A binder for this site must cover exposed aromatic and aliphatic side chains while accommodating the charged and polar groups among them. Burying a nonpolar surface is generally favorable, but a polar group that loses its water needs a new partner. The target is an integron-associated effector binding protein domain-containing protein from Bacilli, and the binder is a helical miniprotein of 65 residues. All structures and changes in binding described here are predictions, not measurements.

Target sequence: MKFSIMATERTNNFTDPAIQAKITGLWEKNSEAVKKAAEKGTVIACVYHEYESNYQGDYAVSLCFEETEQADFDTEKYTWKKYPIDRRDAQGILTTWRQIWSEEENQQLQRRYSFDFEQYAPDGEVTIFIAIAESDKEQLFS

Starting binder sequence: MKTDFERIIDALSEYSSEEDVEKFLESRSIDYFLYKIYVEAKDEEDFEEIVEEAVEDFKEFLENQ

Co-folded model of the target and the binder:
């Protein structure tokens, strides 16, 4: 799957007091384009990339649309662990990120930190995709 | 002029303080609400349903804090 950037902010989960305004702004300022893409059945993604370090560091977050020909991101370049979100749980995205960070701290997940994304499918399904390191891939086959 | 997200904030504010609304928003994924508002909602009727769901979720949050 290929994604093209609509808009980007740079922030930090723990130190940026403007994070909520930045995230809100990504969607609000681009809402017409988002609605048009959704009407066509296009996948929407929030892509996390250009990590300073790990999940505690600064990162870029980009609102993205699925593309067929040109891409800022190409998911076929990497191997993914999928975390499906319970649509009935308004906290599901946040608790899943906390689970991912916990798995990482417990060495149950080795993240590549290339890019990661929240996929918003046209059918309403939401999934977090985490890029995993080559060593995790080798473990799966050994 | 108020955005659709600001309209949700106003609706929540009818039921408690600004401080409680801030705590609620911090406890949720804001991306999730923004997706529902700007992608899932096709008309004003859909938006009103999203507002009603958000208000019910907020009331539950208030009961559990």
């Amino acid at each position: 799957m290929k994604f093209s950037i609509m808009a980007t902010e740079r922030t930090n989960n723990f130190t940026d007091p403007a994070i909520q305004a930045k995230i809100t702004g990504l969607w609000e300022k681009n809402s017409e384009a988002v609605k048009k893409a959704a009407e066509k059945g296009t996948v929407i993604a929030c892509v996390y990339h250009e990590y300073e370090s790990n999940y505690q560091g600064d990162y870029a977050v980009s609102l993205c649309f699925e593309e067929t020909e040109q891409a800022d991101f190409d998911t076929e370049k990497y191997t993914w662990k999928k975390y499906p979100i319970d649509r009935r749980d308004a906290q599901g995205i946040l608790t899943t990120w906390r689970q991912i960070w916990s798995e990482e701290e417990n060495q149950q997940l080795q993240r590549r930190y290339s890019f990661d994304f929240e996929q918003y499918a046209p059918d309403g399904e939401v999934t977090i995709f985490i890029a995993i390191a080559e060593s995790d891939k080798e473990q799966l086959f050994s | 002029m108020k955005t659709d997200f600001e309209r949700i904030i106003d609706a929540l504010s009818e039921y408690s303080s600004e401080e409680d609304v801030e705590k609620f928003l911090e406890s949720r994924s804001i991306d999730y609400f923004l997706y529902k508002i700007y992608v899932e909602a096709k008309d004003e009727e859909d938006f009103e349903e999203i507002v009603e769901e958000a208000v019910e979720d907020f009331k539950e949050f208030l009961e559990n804090q």

The binder's third helix supplies most of the starting interface: I30, L34, Y35 and Y38 lie against a target surface that includes I23, T24, W27 and Y120. Each round mutates the best design so far, the parent sequence, and is compared with it.

Round 1 combines I30L and D31N in the third helix and is predicted to strengthen binding greatly. Leucine keeps the contacts with target Q20 and I23. D31 donated no charge complement to this site: it hydrogen-bonded to target Y48 but sat near the like charge of E118. Neutral N31 keeps that bond, adds one to W27 and touches C46. Relief of repulsion is a plausible cause, although the mutations are not separated and binder Y32 also rearranges. Both are carried forward.

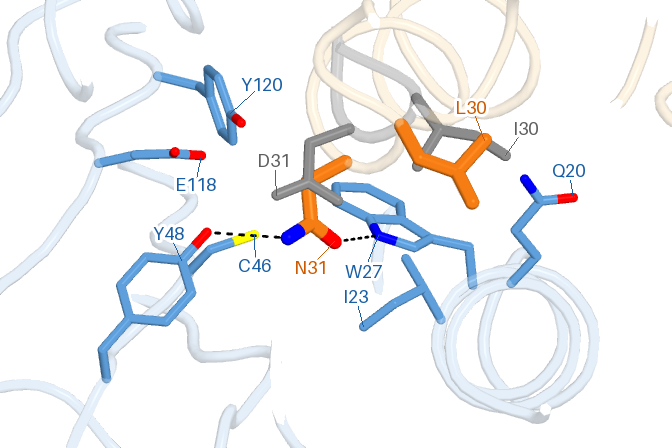
I30L and D31N near target I23, W27, Y48 and E118, with old side chains gray, new ones orange and target residues blue. In every panel, a dashed line is a polar contact in that particular model; the text counts only contacts that most of the models share.

In round 2, F5E in the first helix and E26K in the second are predicted to destabilize the complex severely. Glutamate hydrogen-bonds to target T24 but removes the ring that covered it, while K26 meets target I19. The binder shifts, and its T3 loses hold of target E28. The new bond apparently cannot repay these losses, and the parent stays.

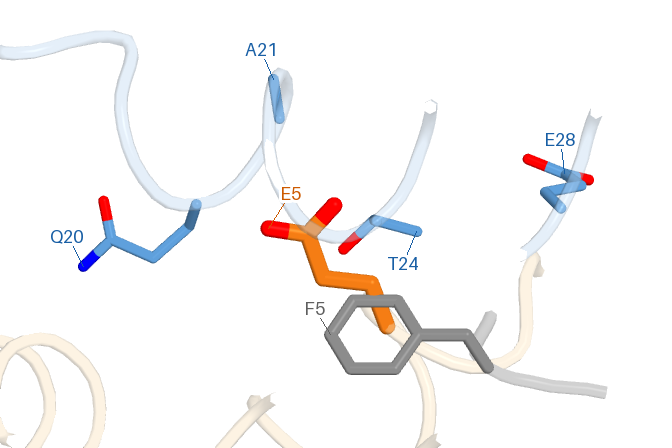
F5E beside target Q20, T24 and E28.

E22V and L30F, in round 3, weaken predicted binding sharply. Position 22, in the second helix, only grazes target Q20 either way. F30 retains Q20 but loses I23, and binder Y32 loses target R87 and Y120, suggesting that a rigid ring fits this space less well than leucine.

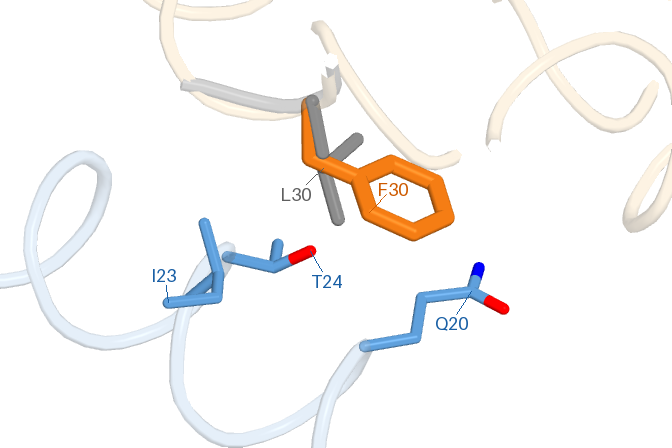
L30F with target Q20, I23 and T24.

Round 4 introduces S13L and L34M, which are predicted to stabilize the complex. Position 13, in the first helix, has no persistent target contact. In the third helix, M34 keeps target T24 and W27 and exchanges I23 for E28. Its flexible, unbranched chain may follow this surface better, though neighboring contacts are lost and L13 could act through the fold. This becomes the parent sequence.

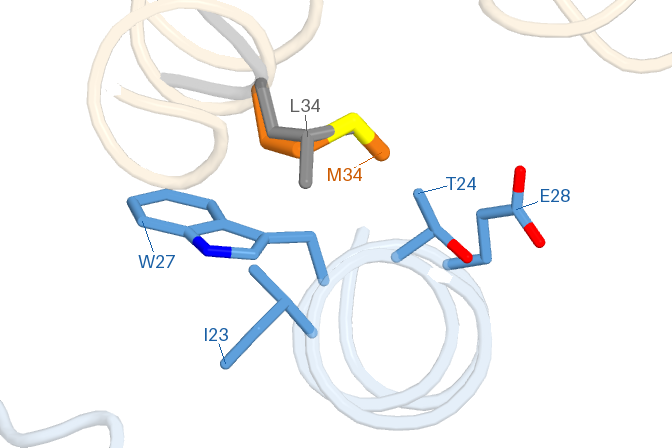
L34M against target I23, T24, W27 and E28.

For round 5, with L25R, S29N and N31P, the prediction is much weaker binding. No reliable bound arrangement emerges, so new contacts cannot be read. In the parent, L25 meets target Q20 and the loop residue S29 meets I93. Proline cannot reproduce N31's hydrogen bonds to W27 and Y48, but any of the mutations could contribute.

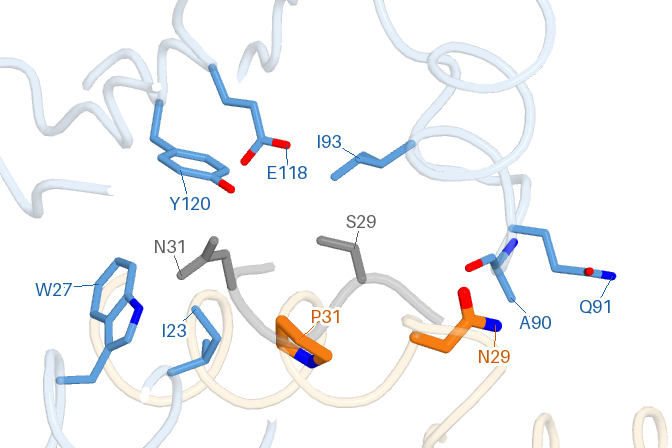
N31P and S29N laid onto the parent's pose, near target W27, I93 and E118.

Round 6 pairs E22K with Y35F and leaves predicted binding essentially unchanged. Position 22 loses a backbone hydrogen bond to target Q20. F35 still lies against target W27 and Y120 and also reaches I44, so the tyrosine hydroxyl seems dispensable. Neither mutation is kept.

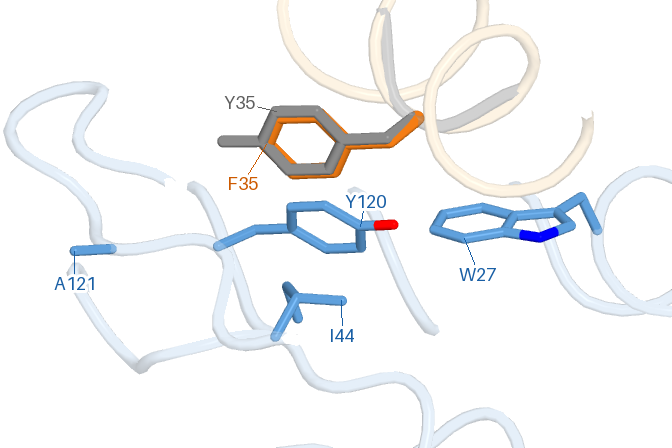
Y35F among target W27, I44 and Y120.

The loop mutations of round 7, S29N and D43S, are predicted to weaken binding. N29 stays against target I93 and gains a hydrogen bond to E118, while binder Y38 loses W27. Position 43 has no lasting contact. An added hydrogen bond need not be a net gain, since both partners must first shed water.

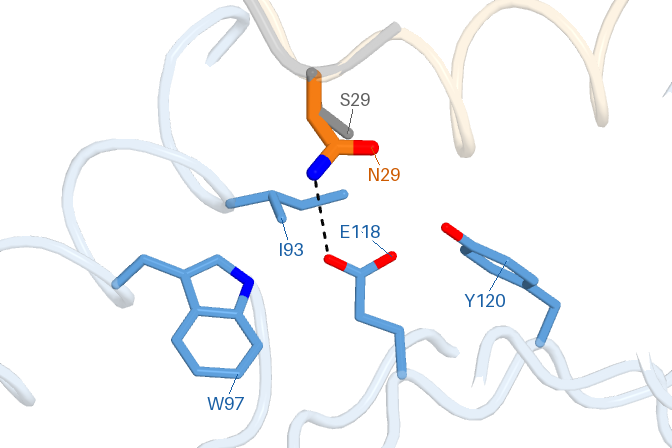
S29N near target I93, W97 and E118.

Round 8 tests R28V, Y32F and E40G, with no appreciable change in predicted stability. In the loop, V28 trades target Q91 for A90. In the third helix, F32 keeps I93, Y120 and V126 but cannot make tyrosine's hydrogen bond to R87, and G40 gives up a salt bridge to that same target arginine. These polar links may matter little, or new contacts elsewhere may offset them. The parent is retained.

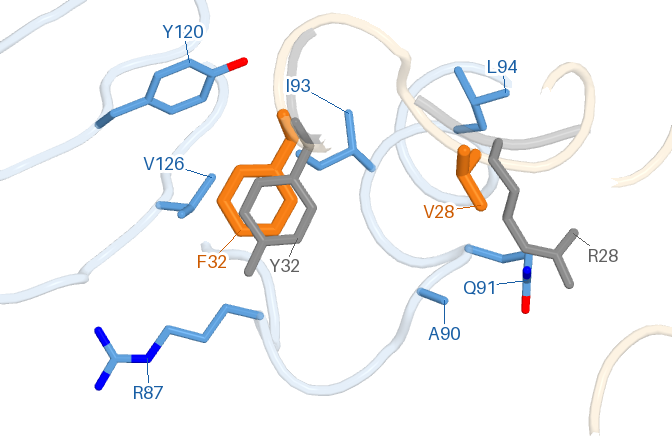
Y32F and R28V near target R87, A90, I93 and Y120.

With E40L and K42P in round 9, binding is predicted to stay about level. L40 replaces the salt bridge to target R87 with a contact at G124, whose lack of a side chain leaves backbone accessible. Loop position 42 stays clear of the target. The pair is not adopted.

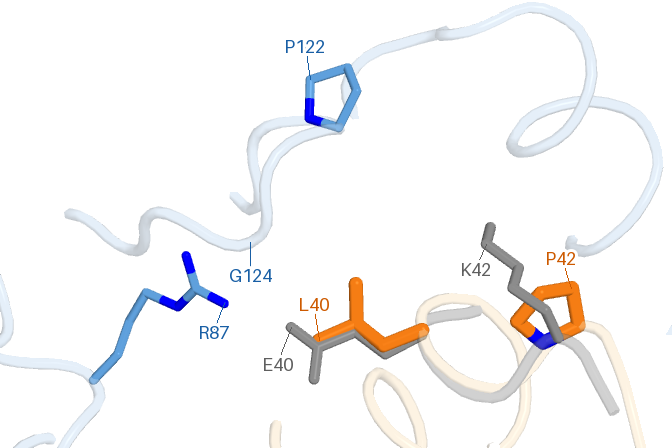
E40L and K42P with target R87, P122 and G124.

Round 10 makes E22Y, R28P and N31D, and the complex is predicted to be strongly destabilized. Y22 only brushes the target, and P28 leaves Q91 for L94 and W97. D31 preserves the hydrogen bonds to target W27 and Y48 but again puts negative charge beside E118. That agrees with the repulsion inferred in round 1, although proline may also distort the loop.

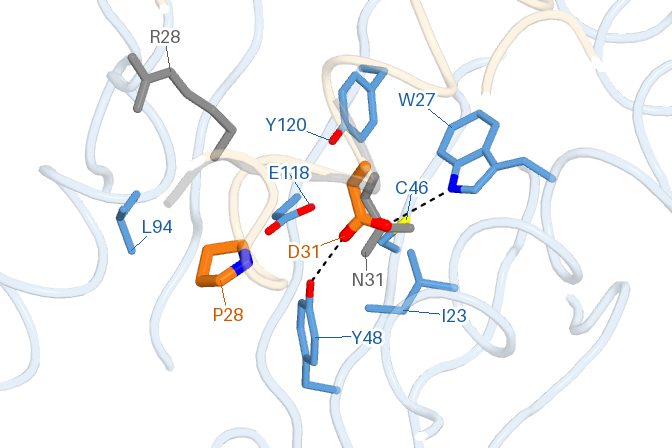
N31D and R28P near target W27, Y48, L94 and E118.

In round 11, E22K with S29N is predicted to weaken binding. The backbone bond from position 22 to target Q20 survives, and N29 again bonds to E118, while binder M34 loses target E28. Because E22K was tolerated in round 6, suspicion falls on asparagine.

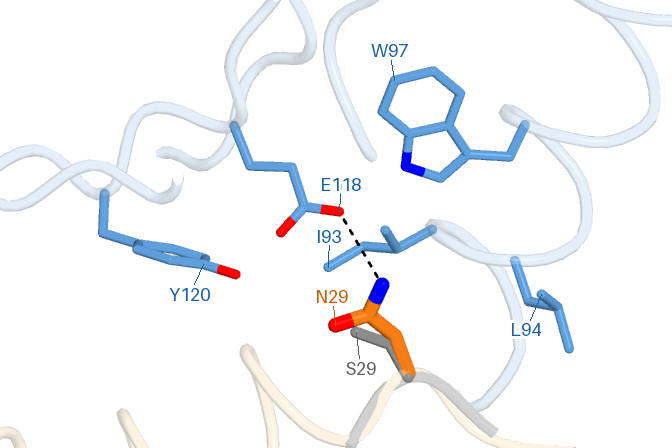
S29N beside target I93, L94 and E118.

Round 12 brings together A11K, Y35F and E40L and is predicted to strengthen binding. K11, in the first helix, makes no sustained target contact. F35 keeps target W27 and Y120 and now joins L40 against G124, at the expense of the R87 salt bridge. The two nonpolar side chains may cover this patch better together, since each appeared without benefit in an earlier round, but an indirect effect of K11 is also possible. All three enter the parent sequence.

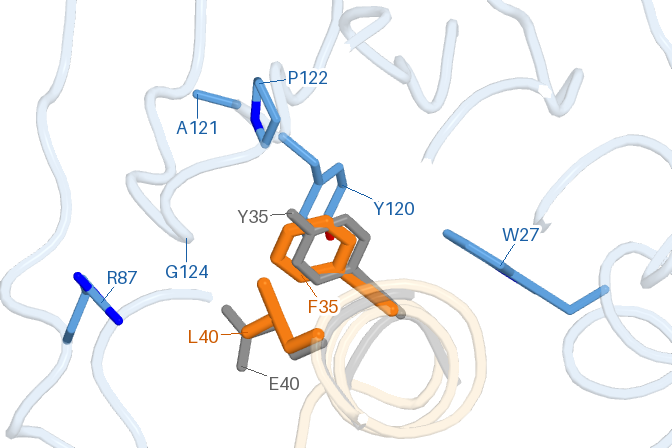
Y35F and E40L around target W27, R87, Y120 and G124.

Round 13 applies E22K and S29N to this parent, and they are predicted to destabilize the complex. K22 bonds through its backbone to target Q20, and N29 to E118. No lost contact explains the result; the larger amide may strain the loop or cost too much to desolvate.

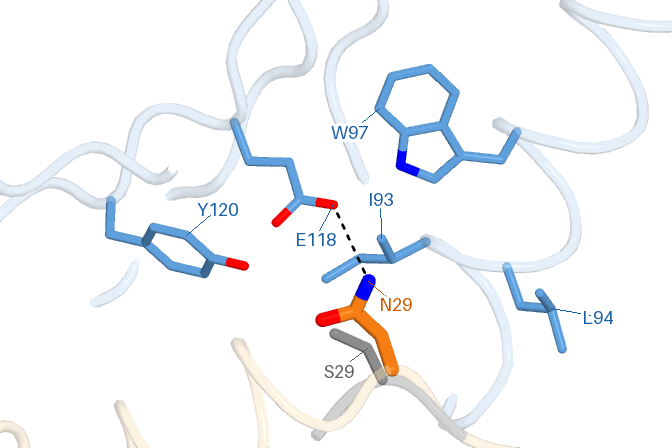
S29N with target I93, W97 and E118.

Round 14, E22K with E44D, has little predicted effect on binding. K22 drifts out of marginal contact with target Q20, and position 44, in the fourth helix, remains off the interface.

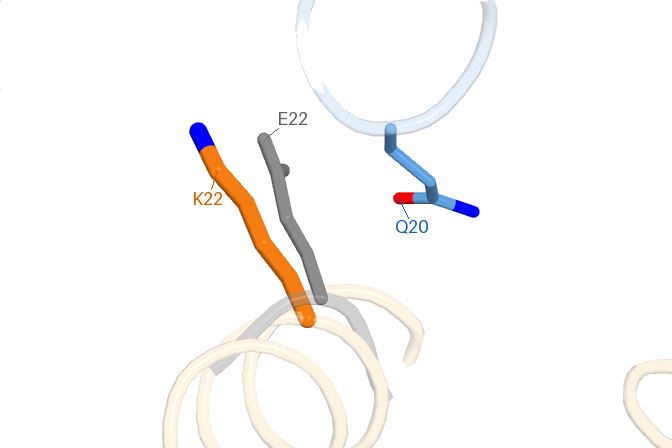
E22K near target Q20.

F24Y and K36Q, in round 15, leave the predicted stability much as it was. These positions, in the second and third helices, engage the target neither before nor after mutation.

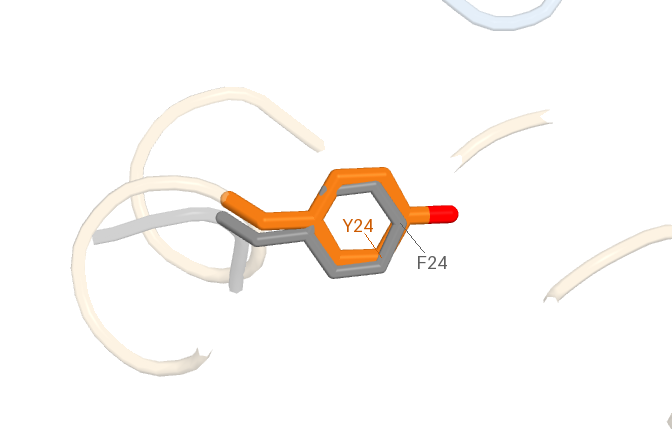
F24Y, with no target residue close enough to be drawn.

In round 16, L25G and E26F are predicted to weaken binding greatly. Glycine removes most of the contact with target Q20, and F26 offers only a glancing one. Binder R28 and S29 lose target Q91 and I93. Glycine favors helices poorly, so a loosened second helix may displace the loop that follows.

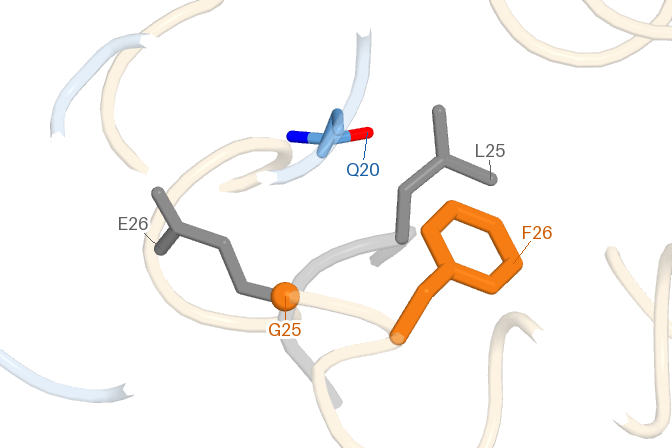
L25G and E26F beside target Q20.

Round 17 combines M1G and E22K and is predicted to be roughly neutral for binding. The N-terminal residue has no regular target contact, and position 22 skims target Q20 with either charge.

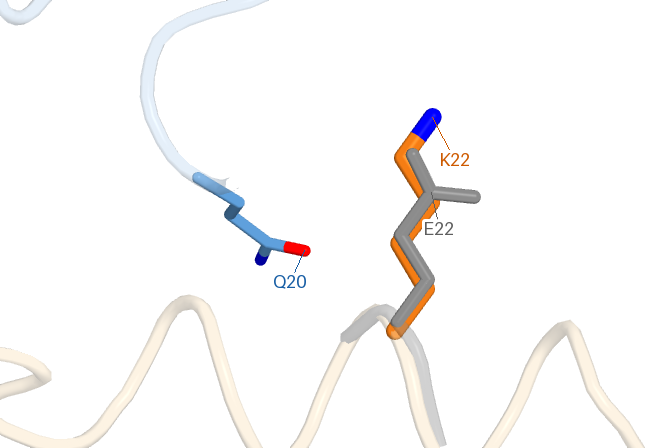
E22K alongside target Q20.

Round 18 joins E22K, S29N and D43S, which are predicted to destabilize the complex severely. The bonds to target Q20 and E118 match those of round 13. The larger penalty points to D43S, the only difference, but the contacts do not explain it, as position 43 stays away from the target.

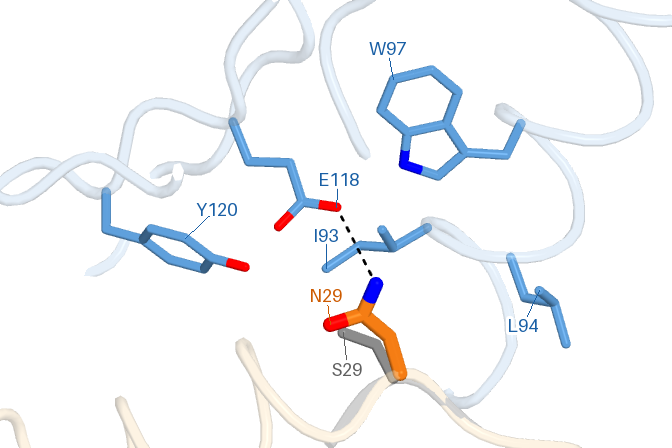
S29N amid target I93, L94, W97 and E118.

The best design is that of round 12, carrying A11K, S13L, I30L, D31N, L34M, Y35F and E40L. Its interface is modelled with confidence, and it is predicted to bind far more strongly than the starting design.

Final binder sequence: MKTDFERIIDKLLEYSSEEDVEKFLESRSLNYFMFKIYVLAKDEEDFEEIVEEAVEDFKEFLENQ

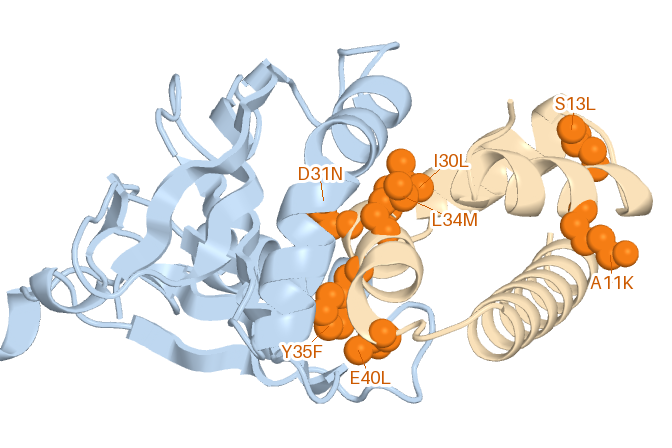
The final complex, with the target pale blue, the binder pale orange and side chains that differ from the start as orange spheres.

The predictions favor an interface carried by the binder's third helix, largely nonpolar around a neutral hydrogen-bonding residue, N31, which serves target W27 and Y48 without repelling E118. They favor leucine at 30 against target I23, methionine at 34 across T24 and W27, aromatic rings at 32, 35 and 38 against the surface formed by I93, Y120 and W27, and F35 together with L40 over G124. At the margins, the favored designs keep F5 on target T24, L25 on Q20 and a small serine at 29 by I93, while position 22 tolerates either charge.

Since mutations were always combined, the cautions are inferences. The predictions disfavor an acid or proline at 31, a ring at 30, stripping the nonpolar side chains from 5 or 25, and replacing D43 with serine. They also disfavor asparagine at 29, which accompanies weaker predicted binding every time it appears, even when it adds a hydrogen bond.